# Interface edits in a nanobody designed against a RusA family endonuclease

The target was a RusA family crossover junction endodeoxyribonuclease from Pricia antarctica: MKLTLPLPPSDNERLIVAWRQRRMILSKKYRDYKTTATSIILEQNPALFTQPLFAPTFENQLPIYIIFYLKDKRRDASDMLKCLLDVMKTLIYTDDKWVVPIFVAPYRIDKENPRVEVEISGGKDYI

The starting binder was a nanobody (VHH): QVQLQESGGGSVQAGGSLKLSCAASGRPISTAMMGWFRQAPGQDREFVATISPSGRTNYADSVKGRFTISRDNAKNTGYLQMNSLKPEDTAVYYCAAKYFFDERTGEPQLYWGQGTQVTVSS

In silico complex, binder last:
């Protein structure tokens, strides 16, 4: 499975505090991202409409190969990883505990088309 | 609570046409991906078609060129136009709606209709 997604929000932009209720809730920025990313994923991968394709375990971990194309040098790509993995949870895989993110290239700059490219391969032998 | 109700199923001769409808209640479909699936006896449920909120469509290879998925957000209804029907298209057809975000859990939510029978005679 290969995906091209918009750059996610930074990790600290995923949640906001509902002070009166003493709980964390999803930010509007992340909710909008999740809506967009979910639409893209399902349009390209109709099989995910009904259930996730992967249920990673310690014995059968799921490598996810990642390339970030940044708009400029000001954002830290590592700050986007949590939102990227979280948007795919319960959609592509059941849980992210045994998902293994692998950066297969240096961070790149593409001002005209900032994006993240993700490859997820099913089966026993990856790379 | 979202509910989906299919209609328009029935029996038809091979080469004929049917149009299925899926009326949704509880939430606007404008914020959901709509889909049609089918299940023949003794088979797994099979993907037929999807349509995004923006109108982007995808089809199973077995129905491309014969089936057309559409949506009418104002009527909160999805449709499946089935032309050039074959005996192999005989199945229970299910409408589905995948809402991208549940307000309580933050997770995608999938709803199914009860199904409508389509029978294609040779």
């Amino acid at each position: 499975m290969k995906l091209t997604l918009p750059l996610p929000p930074s990790d600290n932009e995923r949640l906001i505090v509902a002070w009166r209720q003493r709980r964390m809730i999803l930010s509007k920025k992340y909710r909008d991202y999740k809506t967009t990313a979910t639409s893209i994923i399902l349009e390209q991968n109709p099989a995910l409409f009904t259930q996730p394709l992967f249920a990673p375990t310690f014995e059968n971990q799921l490598p996810i190969y990642i390339i970030f194309y940044l708009k400029d040098k000001r954002r830290d790509a590592s700050d986007m990883l949590k939102c990227l993995l979280d948007v795919m949870k319960t959609l592509i895989y059941t849980d992210d505990k045994w998902v293994v993110p692998i950066f297969v290239a240096p961070y790149r700059i593409d001002k005209e088309n900032p994006r993240v490219e993700v490859e997820i391969s099913g089966g026993k032998d990856y790379i | 609570q979202v509910q989906l109700q299919e209609s328009g199923g029935g029996s038809v001769q091979a080469g004929g046409s049917l149009k299925l409808s899926c009326a949704a209640s509880g939430r606007p479909i404008s914020t959901a991906m709509m889909g049609w699936f089918r299940q023949a006896p003794g088979q797994d449920r099979e993907f037929v078609a999807t349509i995004s909120p923006s109108g982007r469509t995808n089809y199973a290879d077995s129905v491309k060129g014969r089936f057309t998925i559409s949506r009418d957000n104002a009527k909160n209804t999805g449709y499946l136009q089935m032309n050039s029907l074959k005996p192999e298209d005989t199945a229970v057809y299910y409408c589905a709606a995948k809402y991208f975000f549940d307000e309580r859990t933050g997770e995608p939510q999938l709803y199914w209709g009860q199904g409508t029978q389509v029978t294609v005679s040779s």

Numbering is sequential along each chain and follows no antibody scheme. All structures and effects on binding described here were computed, with none measured in the laboratory.

The site lay mainly on a helical stretch of the target from R31 to T50. Binder CDR3 ran along target R31, K34, T35, T38 and S39 and reached the loop residue T90, while CDR2 met target E43. Target F49 was surrounded by binder M33, F37, T50, A96, K98 and L110. Each mutant was built on the running best and compared with it.

## CDR2 and the surroundings of target F49

T50N, in binder CDR2, left predicted affinity about unchanged. Asparagine lay against target F49 as threonine had, suggesting that either small polar side chain could serve. Binder S54 gained a hydrogen bond to target E43 and binder F101 reached target K34, without evident benefit. The starting design was retained.

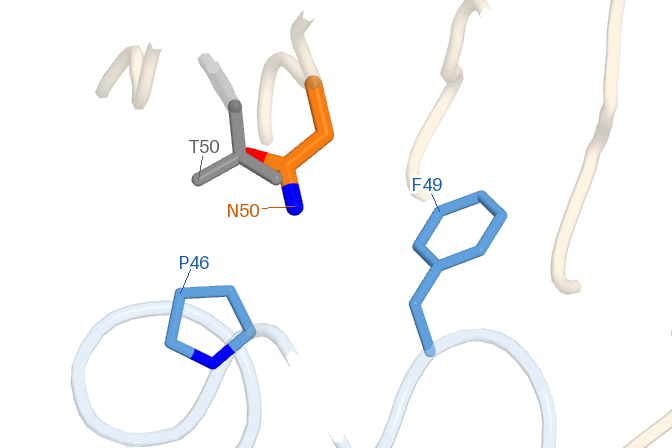
Binder T50N is shown near target P46 and F49, with the old side chain gray, the new one orange and target residues blue. Each close-up shows one of several predicted models, with close polar atoms joined by dashes; the description keeps to bonds found in a majority of the models.

S52N/A96K gave a much lower predicted affinity and was discarded. In CDR2, S52 had hydrogen-bonded to target E43, and in CDR3, A96 had rested against target F49. The mutant could not be placed reliably on the target. A long, charged lysine may have fitted poorly where a methyl group met the aromatic ring, but the two edits were not separated.

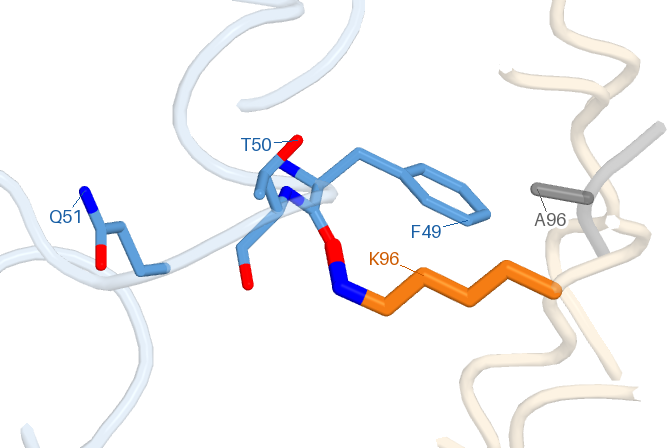
Binder A96K is shown with target F49, T50 and Q51.

With M34W/K98V, predicted affinity was also much lower, and the starting design remained the running best. M34 in CDR1 had only grazed target F49, whereas K98 in CDR3 had lain against target L42 and F49 and hydrogen-bonded to the backbone of L48 and F49. No dependable model of the complex emerged. Valine could not supply lysine's side-chain hydrogen bonds, and tryptophan may have crowded the nanobody's interior, so either edit could have been responsible.

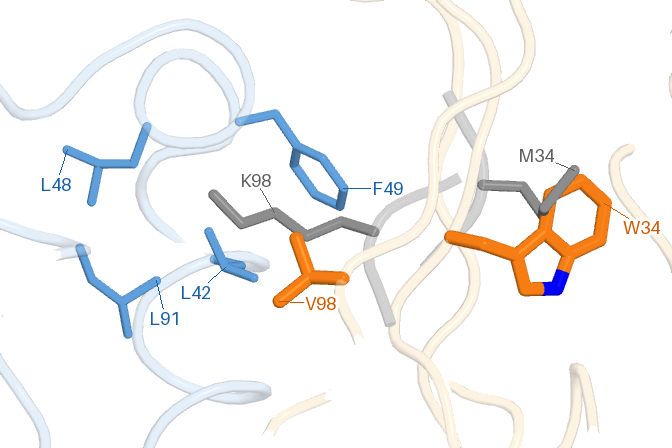
Binder M34W/K98V is shown with target L42, L48, F49 and L91.

## CDR3 along the target helix

F100P made predicted affinity much higher and became the running best. The phenylalanine had contacted target T35, T38 and S39; proline contacted K34, T35 and T38. Neighboring binder F101 also reached target K34, while binder E107 stopped packing against target T90. Because proline restricts the backbone, it may have held CDR3 in a shape suited to the helix.

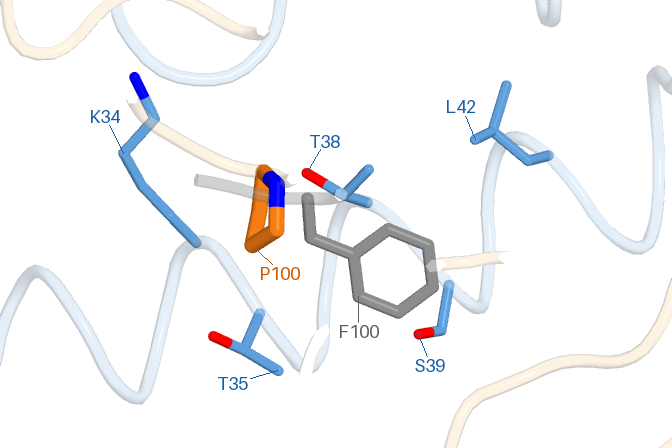
Binder F100P is shown beside target K34, T35, T38, S39 and L42.

P100L led to a much lower predicted affinity, so proline was kept. Leucine still touched target T35 and T38 but lost K34, and binder E107 again lay against target T90. This resembled the phenylalanine arrangement, implying that proline's shape mattered more here than hydrophobic bulk.

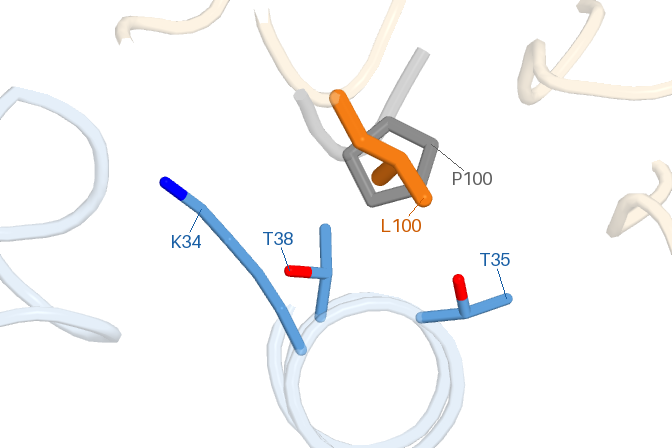
Binder P100L is shown beside target K34, T35 and T38.

Predicted affinity was higher with K98Y, which was carried forward. Tyrosine gave up lysine's hydrogen bonds to the target backbone but kept target L42 and F49 and added T38 and L91. Binder P100 gained a backbone hydrogen bond to target K34, and framework W112 reached target F49. Binder F37 and L110 lost contact with target T50, and binder S52 lost its hydrogen bond to target E43. Covering a largely nonpolar patch with an aromatic ring apparently outweighed these losses.

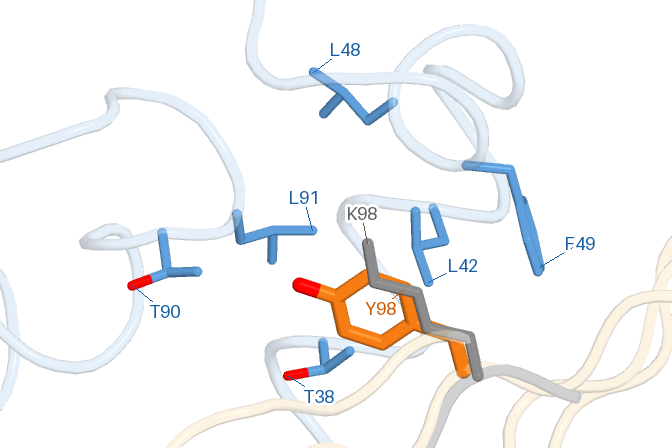
Binder K98Y is shown among target T38, L42, L48, F49, T90 and L91.

## Target E43 and the adjoining helix face

R56S, in CDR2, made no appreciable difference to predicted affinity and was not adopted. Arginine's salt bridge to target E43 gave way to a hydrogen bond from serine. A neutral polar partner therefore seemed sufficient for the carboxylate at this position.

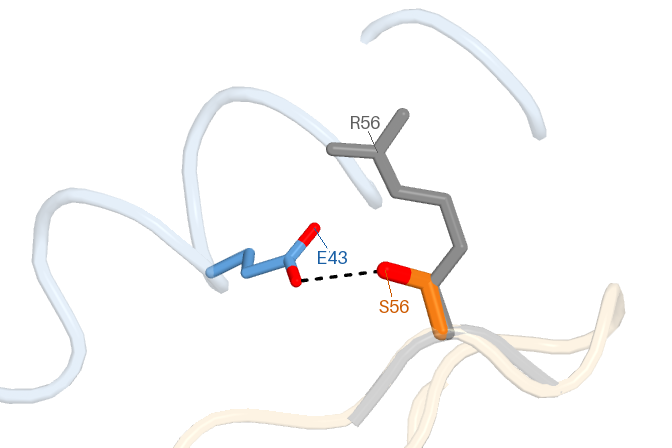
Binder R56S is shown opposite target E43.

The CDR3 mutant Y98N had a much lower predicted affinity, and tyrosine stayed. Asparagine kept target L42 and F49 but no longer reached T38 or L91. Backbone hydrogen bonds from binder P100 to target K34 and from binder R104 to target R23 disappeared, as did the contact of binder W112 with target F49. A short polar amide was probably a poor match for the surface that the ring had spanned.

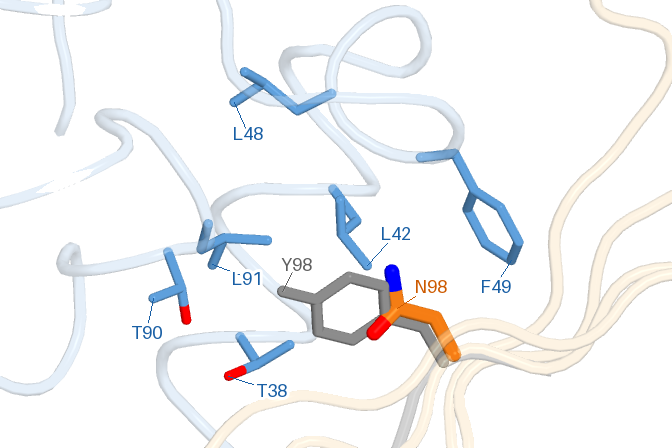
Binder Y98N is shown among target T38, L42, L48, F49, T90 and L91.

N58L, in CDR2, sharply lowered predicted affinity and was dropped. Leucine still touched target E43 but could not reproduce asparagine's hydrogen bond to its backbone. The bond from binder P100 to target K34 and the contact of binder W112 with target F49 were also lost. As the two side chains are similar in size, the missing polar group was the likely cause.

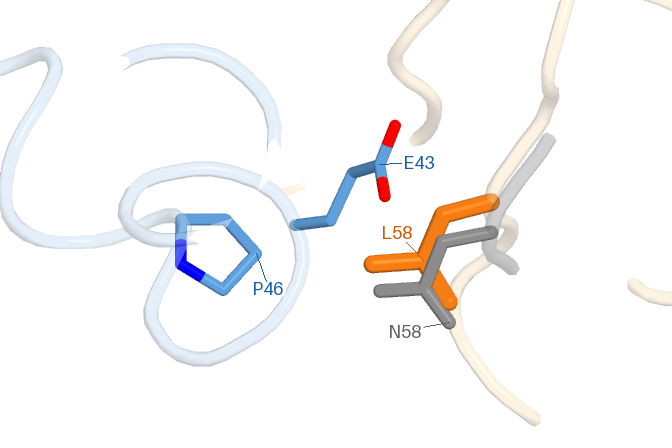
Binder N58L is shown near target E43 and P46.

For N58R/P100D, predicted affinity was much lower, and neither edit was kept. The pair replaced both the asparagine bonded to target E43 and the proline seated against target K34, T35 and T38. The mutant's placement was too uncertain to assign contacts. Both positions had been sensitive to leucine, so both may have contributed.

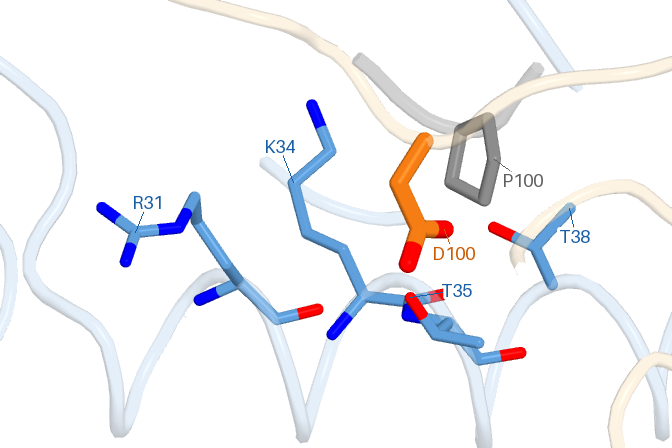
Binder P100D, with the mutant overlaid on the earlier design's pose, is shown with target R31, K34, T35 and T38.

## CDR3 near target K34 and T90

G106A lowered predicted affinity, and glycine was retained. Alanine kept the backbone hydrogen bond to target K34 and added a contact with target L26. However, binder P100 and R104 lost their backbone hydrogen bonds to target K34 and R23, respectively. Glycine may have allowed a loop conformation that even a methyl group disturbed.

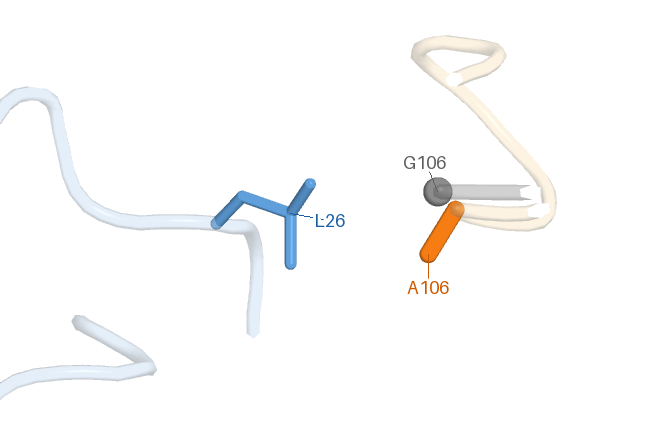
Binder G106A is shown next to target L26.

Predicted affinity was lower for P108S, which was set aside. Proline had rested on target T90, whereas serine hydrogen-bonded to it, and binder F101 lost contact with target K34. The new bond apparently did not compensate for the ring's packing or its restraint of the loop.

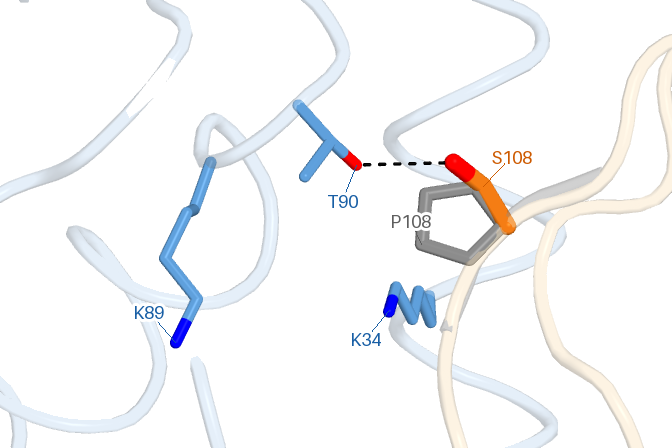
Binder P108S is shown with target K34, K89 and T90.

P100L, now made in the presence of Y98, gave a lower predicted affinity, though by a smaller margin than before. Leucine touched target T35, T38 and S39 but lost both the packing and the backbone hydrogen bond at K34. Binder Y98 also lost target T38, and binder R104 its bond to target R23. Gains elsewhere, including a salt bridge from binder E107 to target K34 and framework contacts with target T50, were evidently insufficient. Proline again stayed.

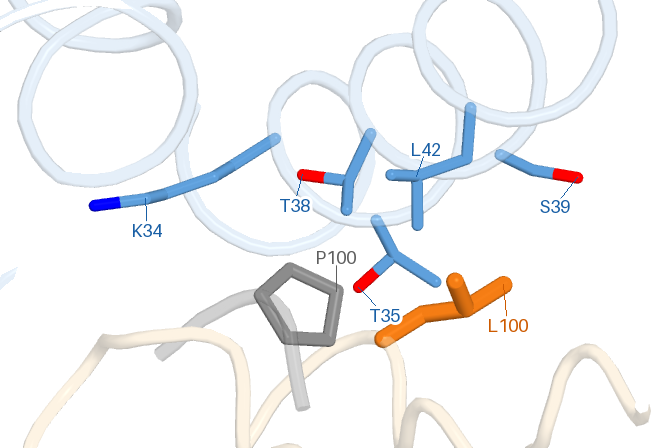
Binder P100L is shown beside target K34, T35, T38, S39 and L42.

## CDR1 and the base of CDR3

T31R/L110F gave a higher predicted affinity and became the running best. In CDR1, threonine had scarcely reached target T35. Arginine lay against target R31 and T35, hydrogen-bonded to T35 and to the backbone of target R31, and formed a salt bridge with target D32. In CDR3, leucine had touched only target F49, whereas phenylalanine also met the hydrophobic L42, L48 and L91. Binder R56 gained a hydrogen bond to target S39, while binder T50, P100 and P108 lost contacts with target F49, T38 and T90, respectively. Both new side chains suited their surroundings chemically, but neither edit was made alone.

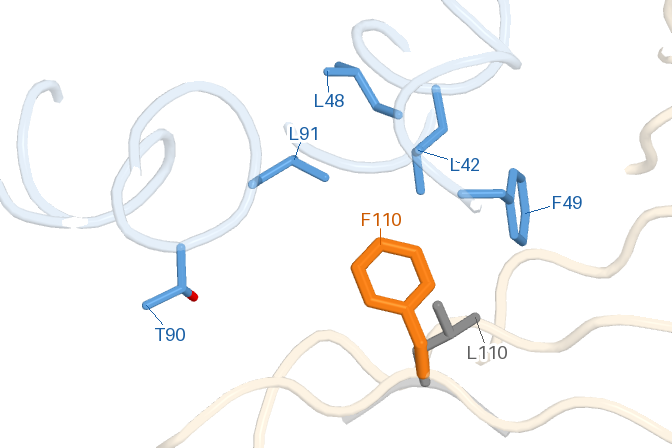
Binder L110F is shown among target L42, L48, F49, T90 and L91.

Binder R31Y left predicted affinity essentially level, and arginine was retained. Tyrosine touched only target T35, giving up arginine's hydrogen bonds and salt bridge. Binder E103 also lost its salt bridge to target R31, while binder T50 regained target F49. The contacts did not explain why these losses cost so little. The result suggested that arginine was not specifically required, and pointed only indirectly to F110 as the source of the preceding gain.

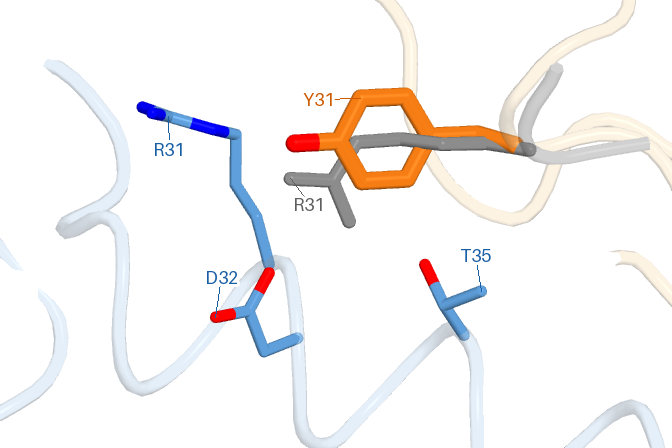
Binder R31Y is shown with target R31, D32 and T35.

## The whole interface

The best design overall was T31R/K98Y/F100P/L110F, with a confidently modelled interface and a much higher predicted affinity than the start: QVQLQESGGGSVQAGGSLKLSCAASGRPISRAMMGWFRQAPGQDREFVATISPSGRTNYADSVKGRFTISRDNAKNTGYLQMNSLKPEDTAVYYCAAYYPFDERTGEPQFYWGQGTQVTVSS

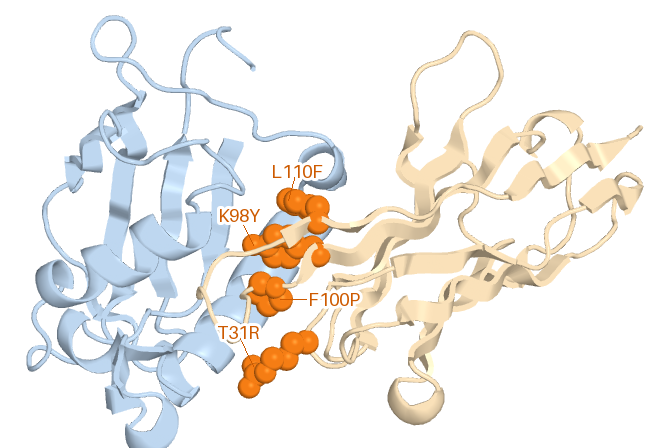
The final complex is shown with the target pale blue, the binder pale orange and the side chains that differ from the start as orange spheres.

The predictions favored aromatic coverage of the hydrophobic patch formed by target L42, L48, F49 and L91. Binder Y98 supplied this, probably helped by F110, with M33, F37, A96 and W112 also enclosing target F49. They further favored residues likely to set the shape of CDR3: proline at 100 against target K34 and T35, glycine at 106 and proline at 108. In CDR2, they favored asparagine at 58, hydrogen-bonded to the backbone of target E43. Binder positions 31, 50 and 56 were more permissive, accepting tyrosine, asparagine and serine, respectively.

The predictions argued against a short polar side chain at binder position 98, bulky hydrophobic ones at 100 and a nonpolar one at 58, and against the pairs S52N/A96K, M34W/K98V and N58R/P100D. They also disfavored trading the loop's glycine or prolines for an extra local contact.